Researcher: The target is glucosamine-6-phosphate deaminase from Mycoplasmatota, possibly just one domain, and the binder is a nanobody, numbered sequentially.

Target: MNKLLIVKELSFDNNLKVKIFKNKKDASLFLASFLVSLLEKSPQFNLGLATGDSPLDLYSFFAQKAKEKNLVLSKIQTFNLDEYLNLDETSKKSYRYFMNENLFSKVGIDKSQTHFPLENNYDSYDELIDKKGGIDFQLLGIGTNGHIGFNEPGTPLESKTSIVDLAQSTIDSNAKFFANKDLVPRQAYSMGLSTILKAKEIALIAFGSSKCDPIKKLLKLKDFDTSLPASALLKHNKVTLYLDLEAACDLL

Starting nanobody: QVQLVESGGGLVQAGASLRLSCAASGSGLGSPYRVFGWYRQAPGKQRELVAAIIGRKDVTNYADSVKGRFTISRDRAKNMVYLQMNSLKPEDTAVYYCNFFATKGGEESESWGQGTQVTVSS

Co-folded model of the target and the binder:
Amino acid sequence: MNKLLIVKELSFDNNLKVKIFKNKKDASLFLASFLVSLLEKSPQFNLGLATGDSPLDLYSFFAQKAKEKNLVLSKIQTFNLDEYLNLDETSKKSYRYFMNENLFSKVGIDKSQTHFPLENNYDSYDELIDKKGGIDFQLLGIGTNGHIGFNEPGTPLESKTSIVDLAQSTIDSNAKFFANKDLVPRQAYSMGLSTILKAKEIALIAFGSSKCDPIKKLLKLKDFDTSLPASALLKHNKVTLYLDLEAACDLL
Amino acid sequence: QVQLVESGGGLVQAGASLRLSCAASGSGLGSPYRVFGWYRQAPGKQRELVAAIIGRKDVTNYADSVKGRFTISRDRAKNMVYLQMNSLKPEDTAVYYCNFFATKGGEESESWGQGTQVTVSS
Repeated sequence: MNKLLIVKELSFDNNLKVKIFKNKKDASLFLASFLVSLLEKSPQFNLGLATGDSPLDLYSFFAQKAKEKNLVLSKIQTFNLDEYLNLDETSKKSYRYFMNENLFSKVGIDKSQTHFPLENNYDSYDELIDKKGGIDFQLLGIGTNGHIGFNEPGTPLESKTSIVDLAQSTIDSNAKFFANKDLVPRQAYSMGLSTILKAKEIALIAFGSSKCDPIKKLLKLKDFDTSLPASALLKHNKVTLYLDLEAACDLL
Repeated sequence: QVQLVESGGGLVQAGASLRLSCAASGSGLGSPYRVFGWYRQAPGKQRELVAAIIGRKDVTNYADSVKGRFTISRDRAKNMVYLQMNSLKPEDTAVYYCNFFATKGGEESESWGQGTQVTVSS
């Protein structure tokens, strides 16, 4: 890990740790190096993964570093946070397609090592995770309304992997990935808040000024608040937030 | 574009103090998402962050090797950034660079000074 990339580190009374970086690329490079170091130590490793714009640089740097180190990935398992309802896995809009294009094919992770919550398994997805030994490292993004995965405001702390309705703000944010807004799925399979909290270590990444407000709210809370799903992370003992300058706007 | 000019380097004995100055000018200095940094590079080594002063609240950060000995500060009216270096060690010998970084909506700008030599003799 290159500590020179970190602009500021903070620890909060609510157990959250924060690492602030100049930009998304520096944060992603740091986190990629950290993840490679974890996988070098533990060839059997269960990795929780996110999609969207936020992790793209992370996946790119990870793929590069894994190749450079000849990292052995044949015994890892991956578990994605979510997937859209009623979308074929070969669709270019599916999160399976996203993960194949941006990570799995680049580093040779086989389909049999990868797991998504889907129609045929969502109601047993948490049991599958437990059977495989639990998630060692969970990567999260955060929505502008504070959602993690697709756990929208109002989601109870005890929620398990389920079918969820997407908030309008989430649909609006995701519209950029579709030909028009009417094509954005309105439901998804998503890990629940309790599913996420079972991970041994959690990394939340947040970049850009649109993330300033949910990060500010999260850091001011002392306990879970259903209006801010990311506040479930206050119930966990090993959470680090990886922020650029804009997302950390209230701290600086 | 921000322009940076360092001054204050020199040759000193171990245990001495120096104060480095960085004069900043140009457009972009007012960005709320900005970092002024002091970096150093010893011969044959990679450039490393020494100290940073960040954002509108002037939050500071220091490398472990200089904590308690070095202090970064700035004079907002003069657009000056300073590095007060106390209890200097031979290991502090390097070219010291002032850096400015800013971002807004994904647009980034970065400027470096030309550097000033600090040499600490035993």

Where is the site?

Modeller: It spans both ends of the target chain, including V7, K8, K22, N23, L245, E246, D250 and L252. All structures and outcomes here are computed predictions, untested by experiment.

Researcher: What do T to A at position 60 in CDR2, and F to Y at 101 and K to V at 104 in CDR3, do?

Modeller: They are predicted to impair binding sharply. Binder T60 had a backbone hydrogen bond to target K8, F101 lay against target K22, N23 and L245, and K104 grazed E246. The mutant has no reliable pose, leaving the cause open.

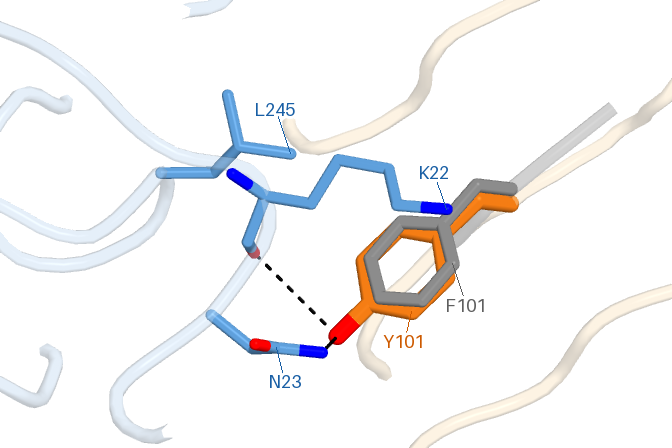
F to Y at position 101 near target K22, N23 and L245, with old side chains gray, new ones orange and target residues blue. Only one of the repeated predictions is pictured each time, with dashes for its possible hydrogen bonds; the description keeps to bonds found in a majority of the models.

Researcher: And R to Y at position 34 in CDR1, with E to R at 107 in CDR3?

Modeller: This pair is predicted to improve binding and becomes the working design. Position 34 only brushes target L245 either way, and 107 makes no lasting contact, so contacts don't explain the gain.

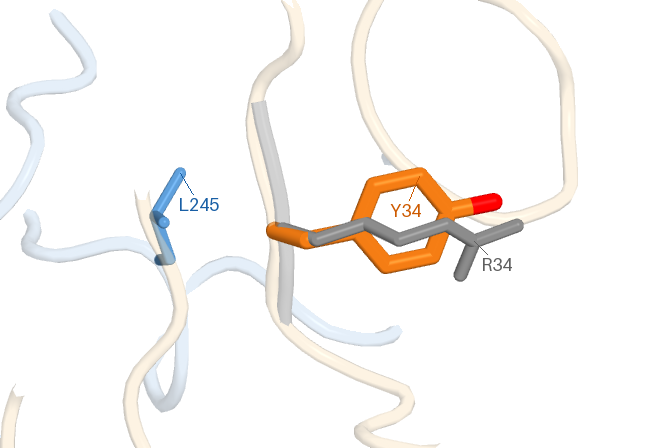
R to Y at position 34 near target L245.

Researcher: What about I to F at position 54 in CDR2, with G to L at 106 in CDR3?

Modeller: Predicted binding is badly impaired. Binder I54 rested on target V7 and L252, while G106 skimmed E246. Either larger side chain might crowd the site, but no dependable pose shows it.

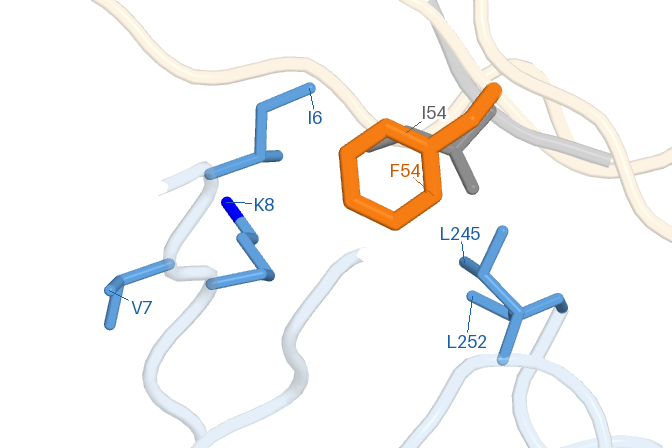
I to F at position 54 near target V7 and L252.

Researcher: Take V to L at position 35 in CDR1, with I to L at 54 and K to R at 57 in CDR2.

Modeller: Binding is predicted to improve, making this the working design. Binder L35 keeps target V7 and trades L245 for K22, L54 still covers V7 and L252, and binder Y33 leaves L245. R57 retains lysine's contact with target L252 and hydrogen bond to the D250 backbone, adding a salt bridge to D250. Arginine's broad charged group may suit both bonds, though credit is shared.

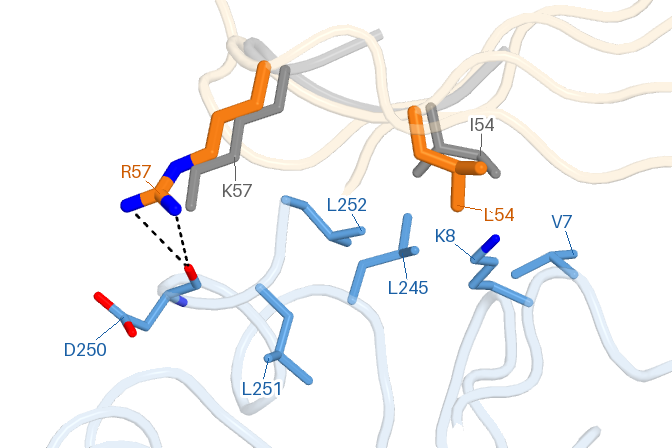
I to L at position 54 and K to R at 57 near target V7, D250 and L252.

Researcher: How about G to A at position 55 and V to F at 59 in CDR2, plus G to Q at 105 in CDR3?

Modeller: The prediction is strongly impaired binding. Positions 55 and 59 lose target L252, though F59 keeps K8 and Q105 keeps the backbone bond to E246. Binder R57 gains target L251, N61 shifts its backbone partner from V7 to I6, and L35 and Y39 lose K22. The added bulk may displace the nanobody.

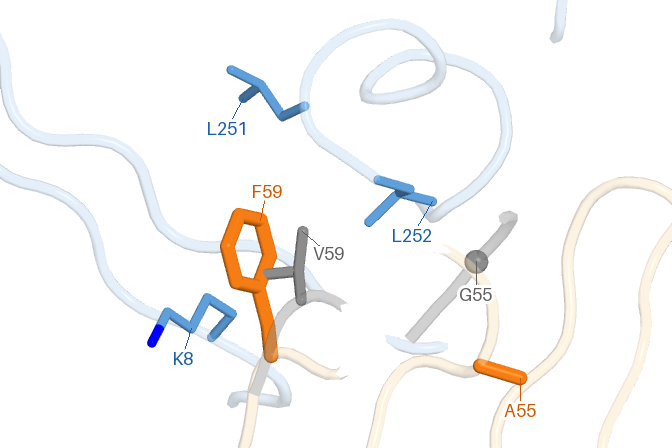
V to F at position 59 and G to A at 55 near target K8 and L252.

Researcher: Suppose Y to V at position 34, G to R at 105 and R to E at 107?

Modeller: These replacements are predicted to impair binding. Binder V34 loses a faint touch on target L245, R105 keeps the backbone bond to E246, and 107 still has no steady partner. So little change explains little.

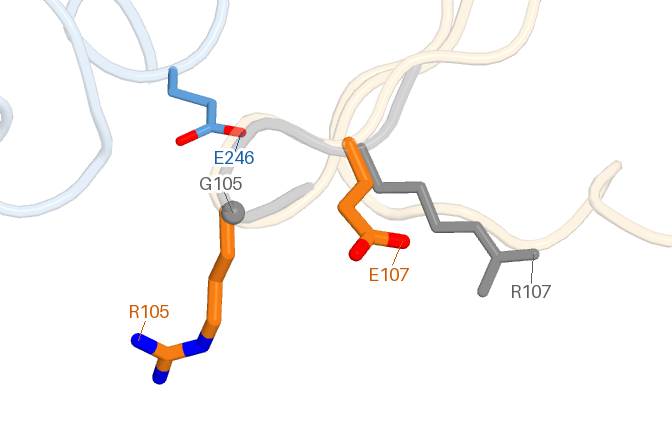
G to R at position 105 and R to E at 107 near target E246.

Researcher: And R to K at position 57, with F to I at 101?

Modeller: Expect greatly impaired binding. Binder K57 lacks the salt bridge to target D250, and I101 holds K22 but not N23 or L245. Binder L35 also loses K22, and T103 loses L245 and its hydrogen bond to E246. Isoleucine probably cannot span what the ring did, but either replacement could matter.

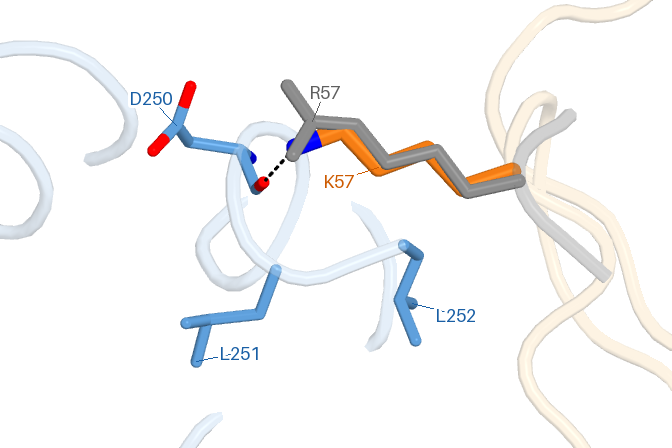
R to K at position 57 near target D250 and L252.

Researcher: What follows from Y to A at position 34 and E to T at 108 in CDR3?

Modeller: Modelled binding is severely impaired. Binder Y34 hardly met target L245, whereas E108 lay against N23 and hydrogen-bonded to it. Threonine may be too short, but the mutant has no trustworthy pose.

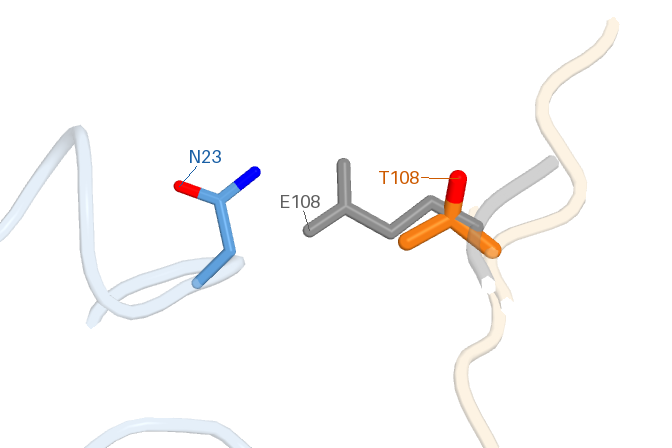
E to T at position 108 near target N23.

Researcher: Consider L to P at position 54 with K to N at 104.

Modeller: They are predicted to impair binding heavily. Binder P54 still meets target V7 and L252, and N104 preserves a backbone bond to E246, but binder N99 loses its hydrogen bond to K22. Proline may strain CDR2.

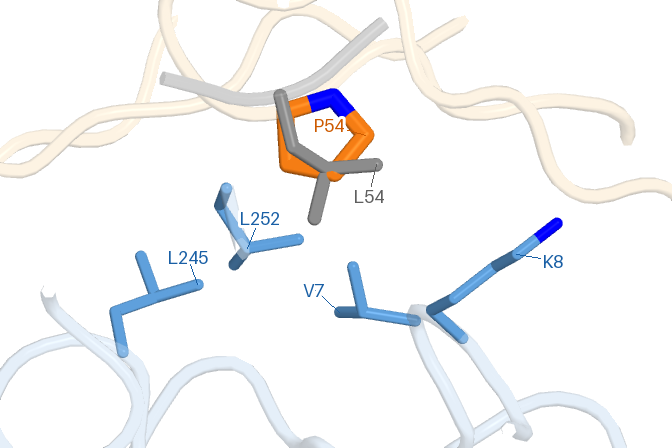
L to P at position 54 near target V7 and L252.

Researcher: What of F to Y at position 101, K to R at 104 and G to R at 105?

Modeller: Binding is predicted to be much impaired. Binder Y101 keeps target K22 and L245 and hydrogen-bonds to N23, but 104 and 105 lose their backbone bonds to E246, and T103 leaves L245. The CDR3 tip seems to loosen.

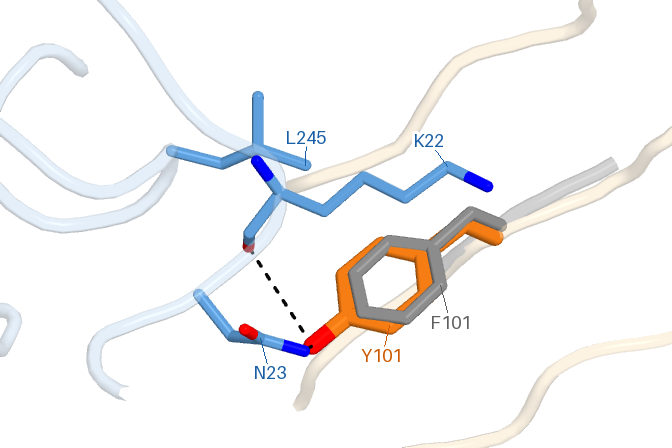
F to Y at position 101 near target K22, N23 and L245.

Researcher: And L to R at position 54, with T to L at 60?

Modeller: A large impairment of binding is predicted. Binder L54 lay on target V7 and L252, and T60's backbone bonded to K8. Charge plausibly suits that hydrophobic patch poorly, although no credible pose emerges.

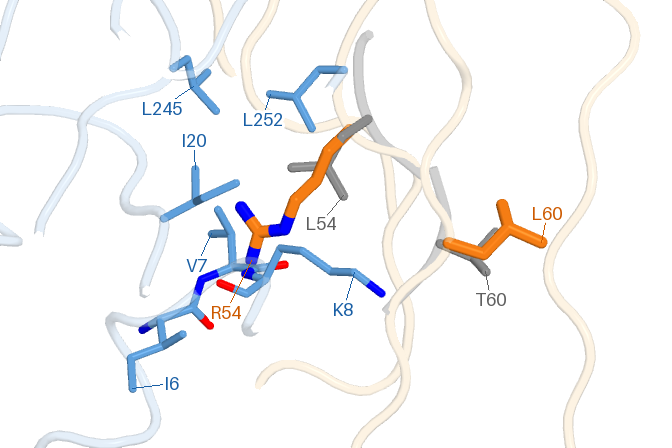
L to R at position 54 and T to L at 60, laid onto the earlier design's pose, near target V7, K8 and L252.

Researcher: How do L to I at position 35, T to N at 60 and F to L at 101 fare?

Modeller: They are expected to impair binding drastically. The old side chains at 35 and 101 both met target K22, and 60 bonded to K8. Reshaping both K22 neighbours may be costly, but the mutant's placement is uncertain.

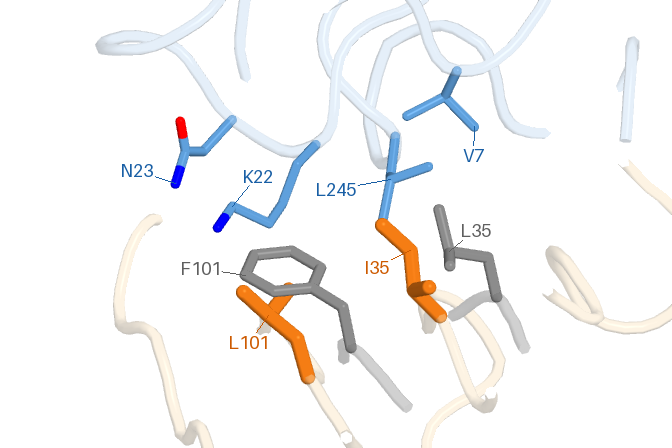
L to I at position 35 and F to L at 101 near target V7, K22, N23 and L245.

Researcher: Take A to Y at position 52 in CDR2, with G to A at 55.

Modeller: Predicted binding is steeply impaired. Alanine at 52 just grazed target V7, while tyrosine presses on V7 and K22, and A55 loses glycine's light touch on L252. The ring may crowd the site, or the loop may need glycine's flexibility.

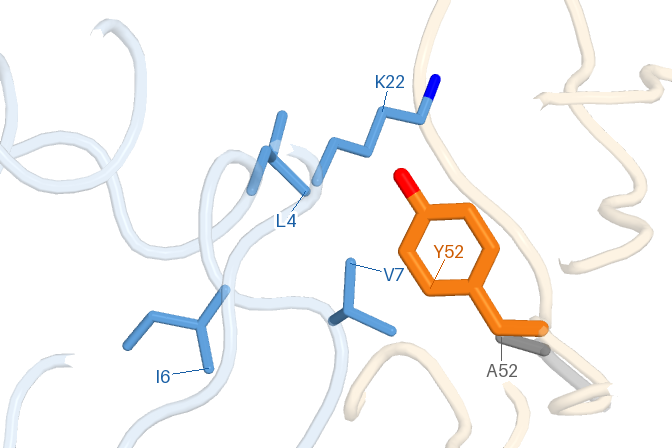
A to Y at position 52 near target V7 and K22.

Researcher: What about Y to T at position 33 in CDR1, T to I at 60 and T to V at 103 in CDR3?

Modeller: The mutant is predicted to improve binding and becomes the working design. Binder T33 keeps target E246 and swaps C249 for L245, I60 retains the backbone bond to K8, and Y39 now also leans on K22. V103 touches E246 but loses L245 and threonine's hydrogen bond to E246, as do the backbones of 104 and 105 their bonds to it. Closer packing may compensate, though no replacement is isolated.

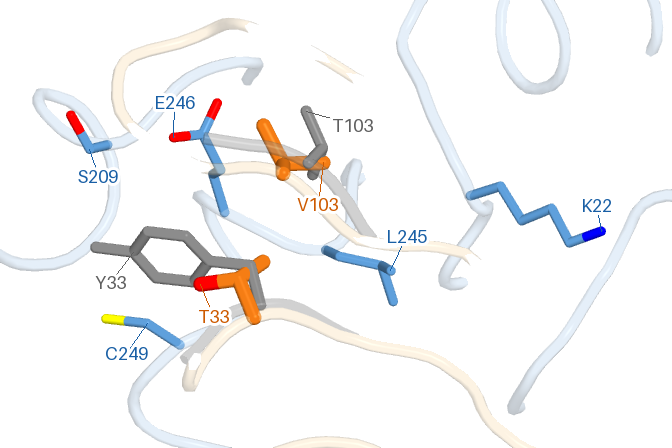
Y to T at position 33 and T to V at 103 near target L245, E246 and C249.

Researcher: And, within CDR3, F to V at position 101, E to N at 108 and E to Y at 110?

Modeller: That is predicted to impair binding greatly, leaving no convincing pose. It removes the ring on target K22, N23 and L245, the glutamate bonded to N23 and the salt bridge from binder E110 to K22. Any could be responsible.

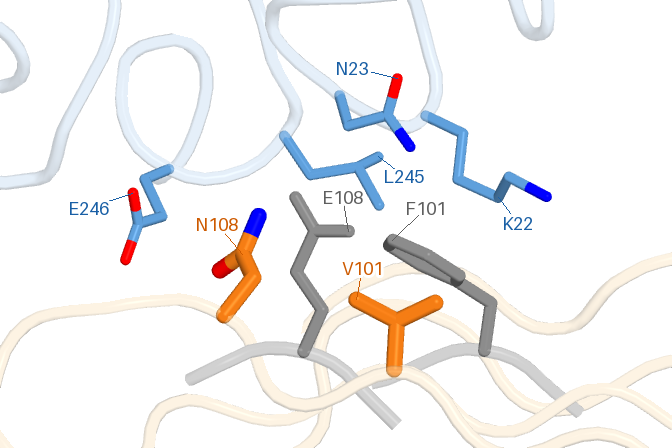
F to V at position 101 and E to N at 108 near target K22, N23 and L245.

Researcher: What of L to P at position 35, L to I at 54 and G to S at 55?

Modeller: Computed binding is seriously impaired, with no settled pose. Binder L35 covered target V7 and K22, L54 covered V7 and L252, and G55 brushed L252. Isoleucine served at 54 originally, so proline or serine seems likelier to blame.

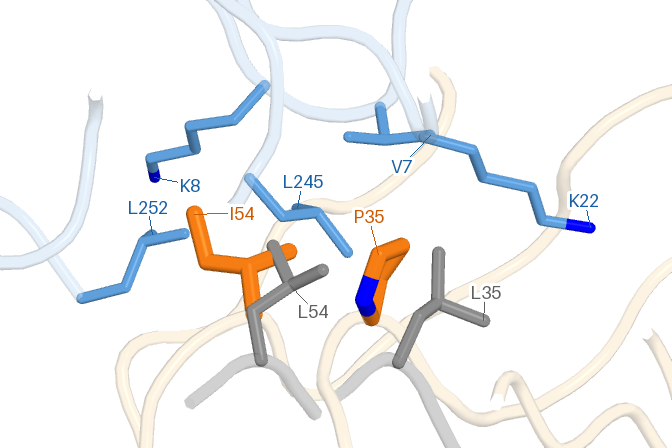
L to I at position 54 and L to P at 35, laid onto the earlier design's pose, near target V7, K22 and L252.

Researcher: Which design is best overall?

Modeller: The one carrying T33, Y34, L35, L54, R57, I60, V103 and R107. It is predicted to improve binding greatly over the start, with a confidently modelled interface.

Final nanobody: QVQLVESGGGLVQAGASLRLSCAASGSGLGSPTYLFGWYRQAPGKQRELVAAILGRRDVINYADSVKGRFTISRDRAKNMVYLQMNSLKPEDTAVYYCNFFAVKGGRESESWGQGTQVTVSS

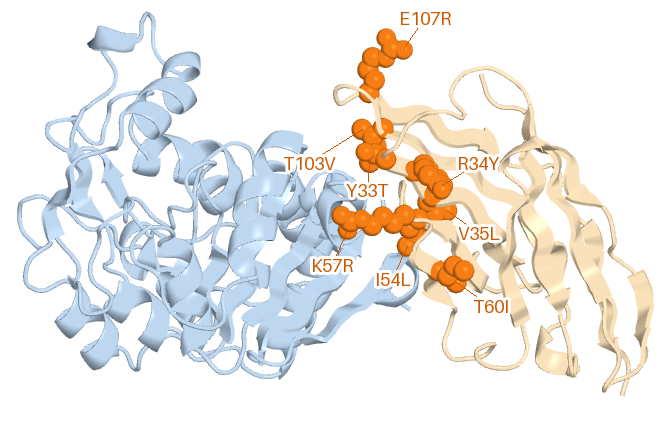
The final complex, target pale blue and binder pale orange, with side chains that differ from the start as orange spheres.

Researcher: What does this target want from a binder?

Modeller: The predictions favor aliphatic side chains at binder 35, 54 and 59 over target V7 and L252, and arginine at 57 beside D250. Around target K22 and N23, they favor binder F101, hydrogen bonding from Y39, N99 and E108, and a negative charge at 110. Compact T33 and V103 suit the target's L245 and E246 patch, while binder 60 and 61 bond to K8 and V7. They disfavor replacing F101 or G55, rings at 52, 54 or 59, charge at 54, and proline at 35 or 54, though each of those warnings rests on combined replacements.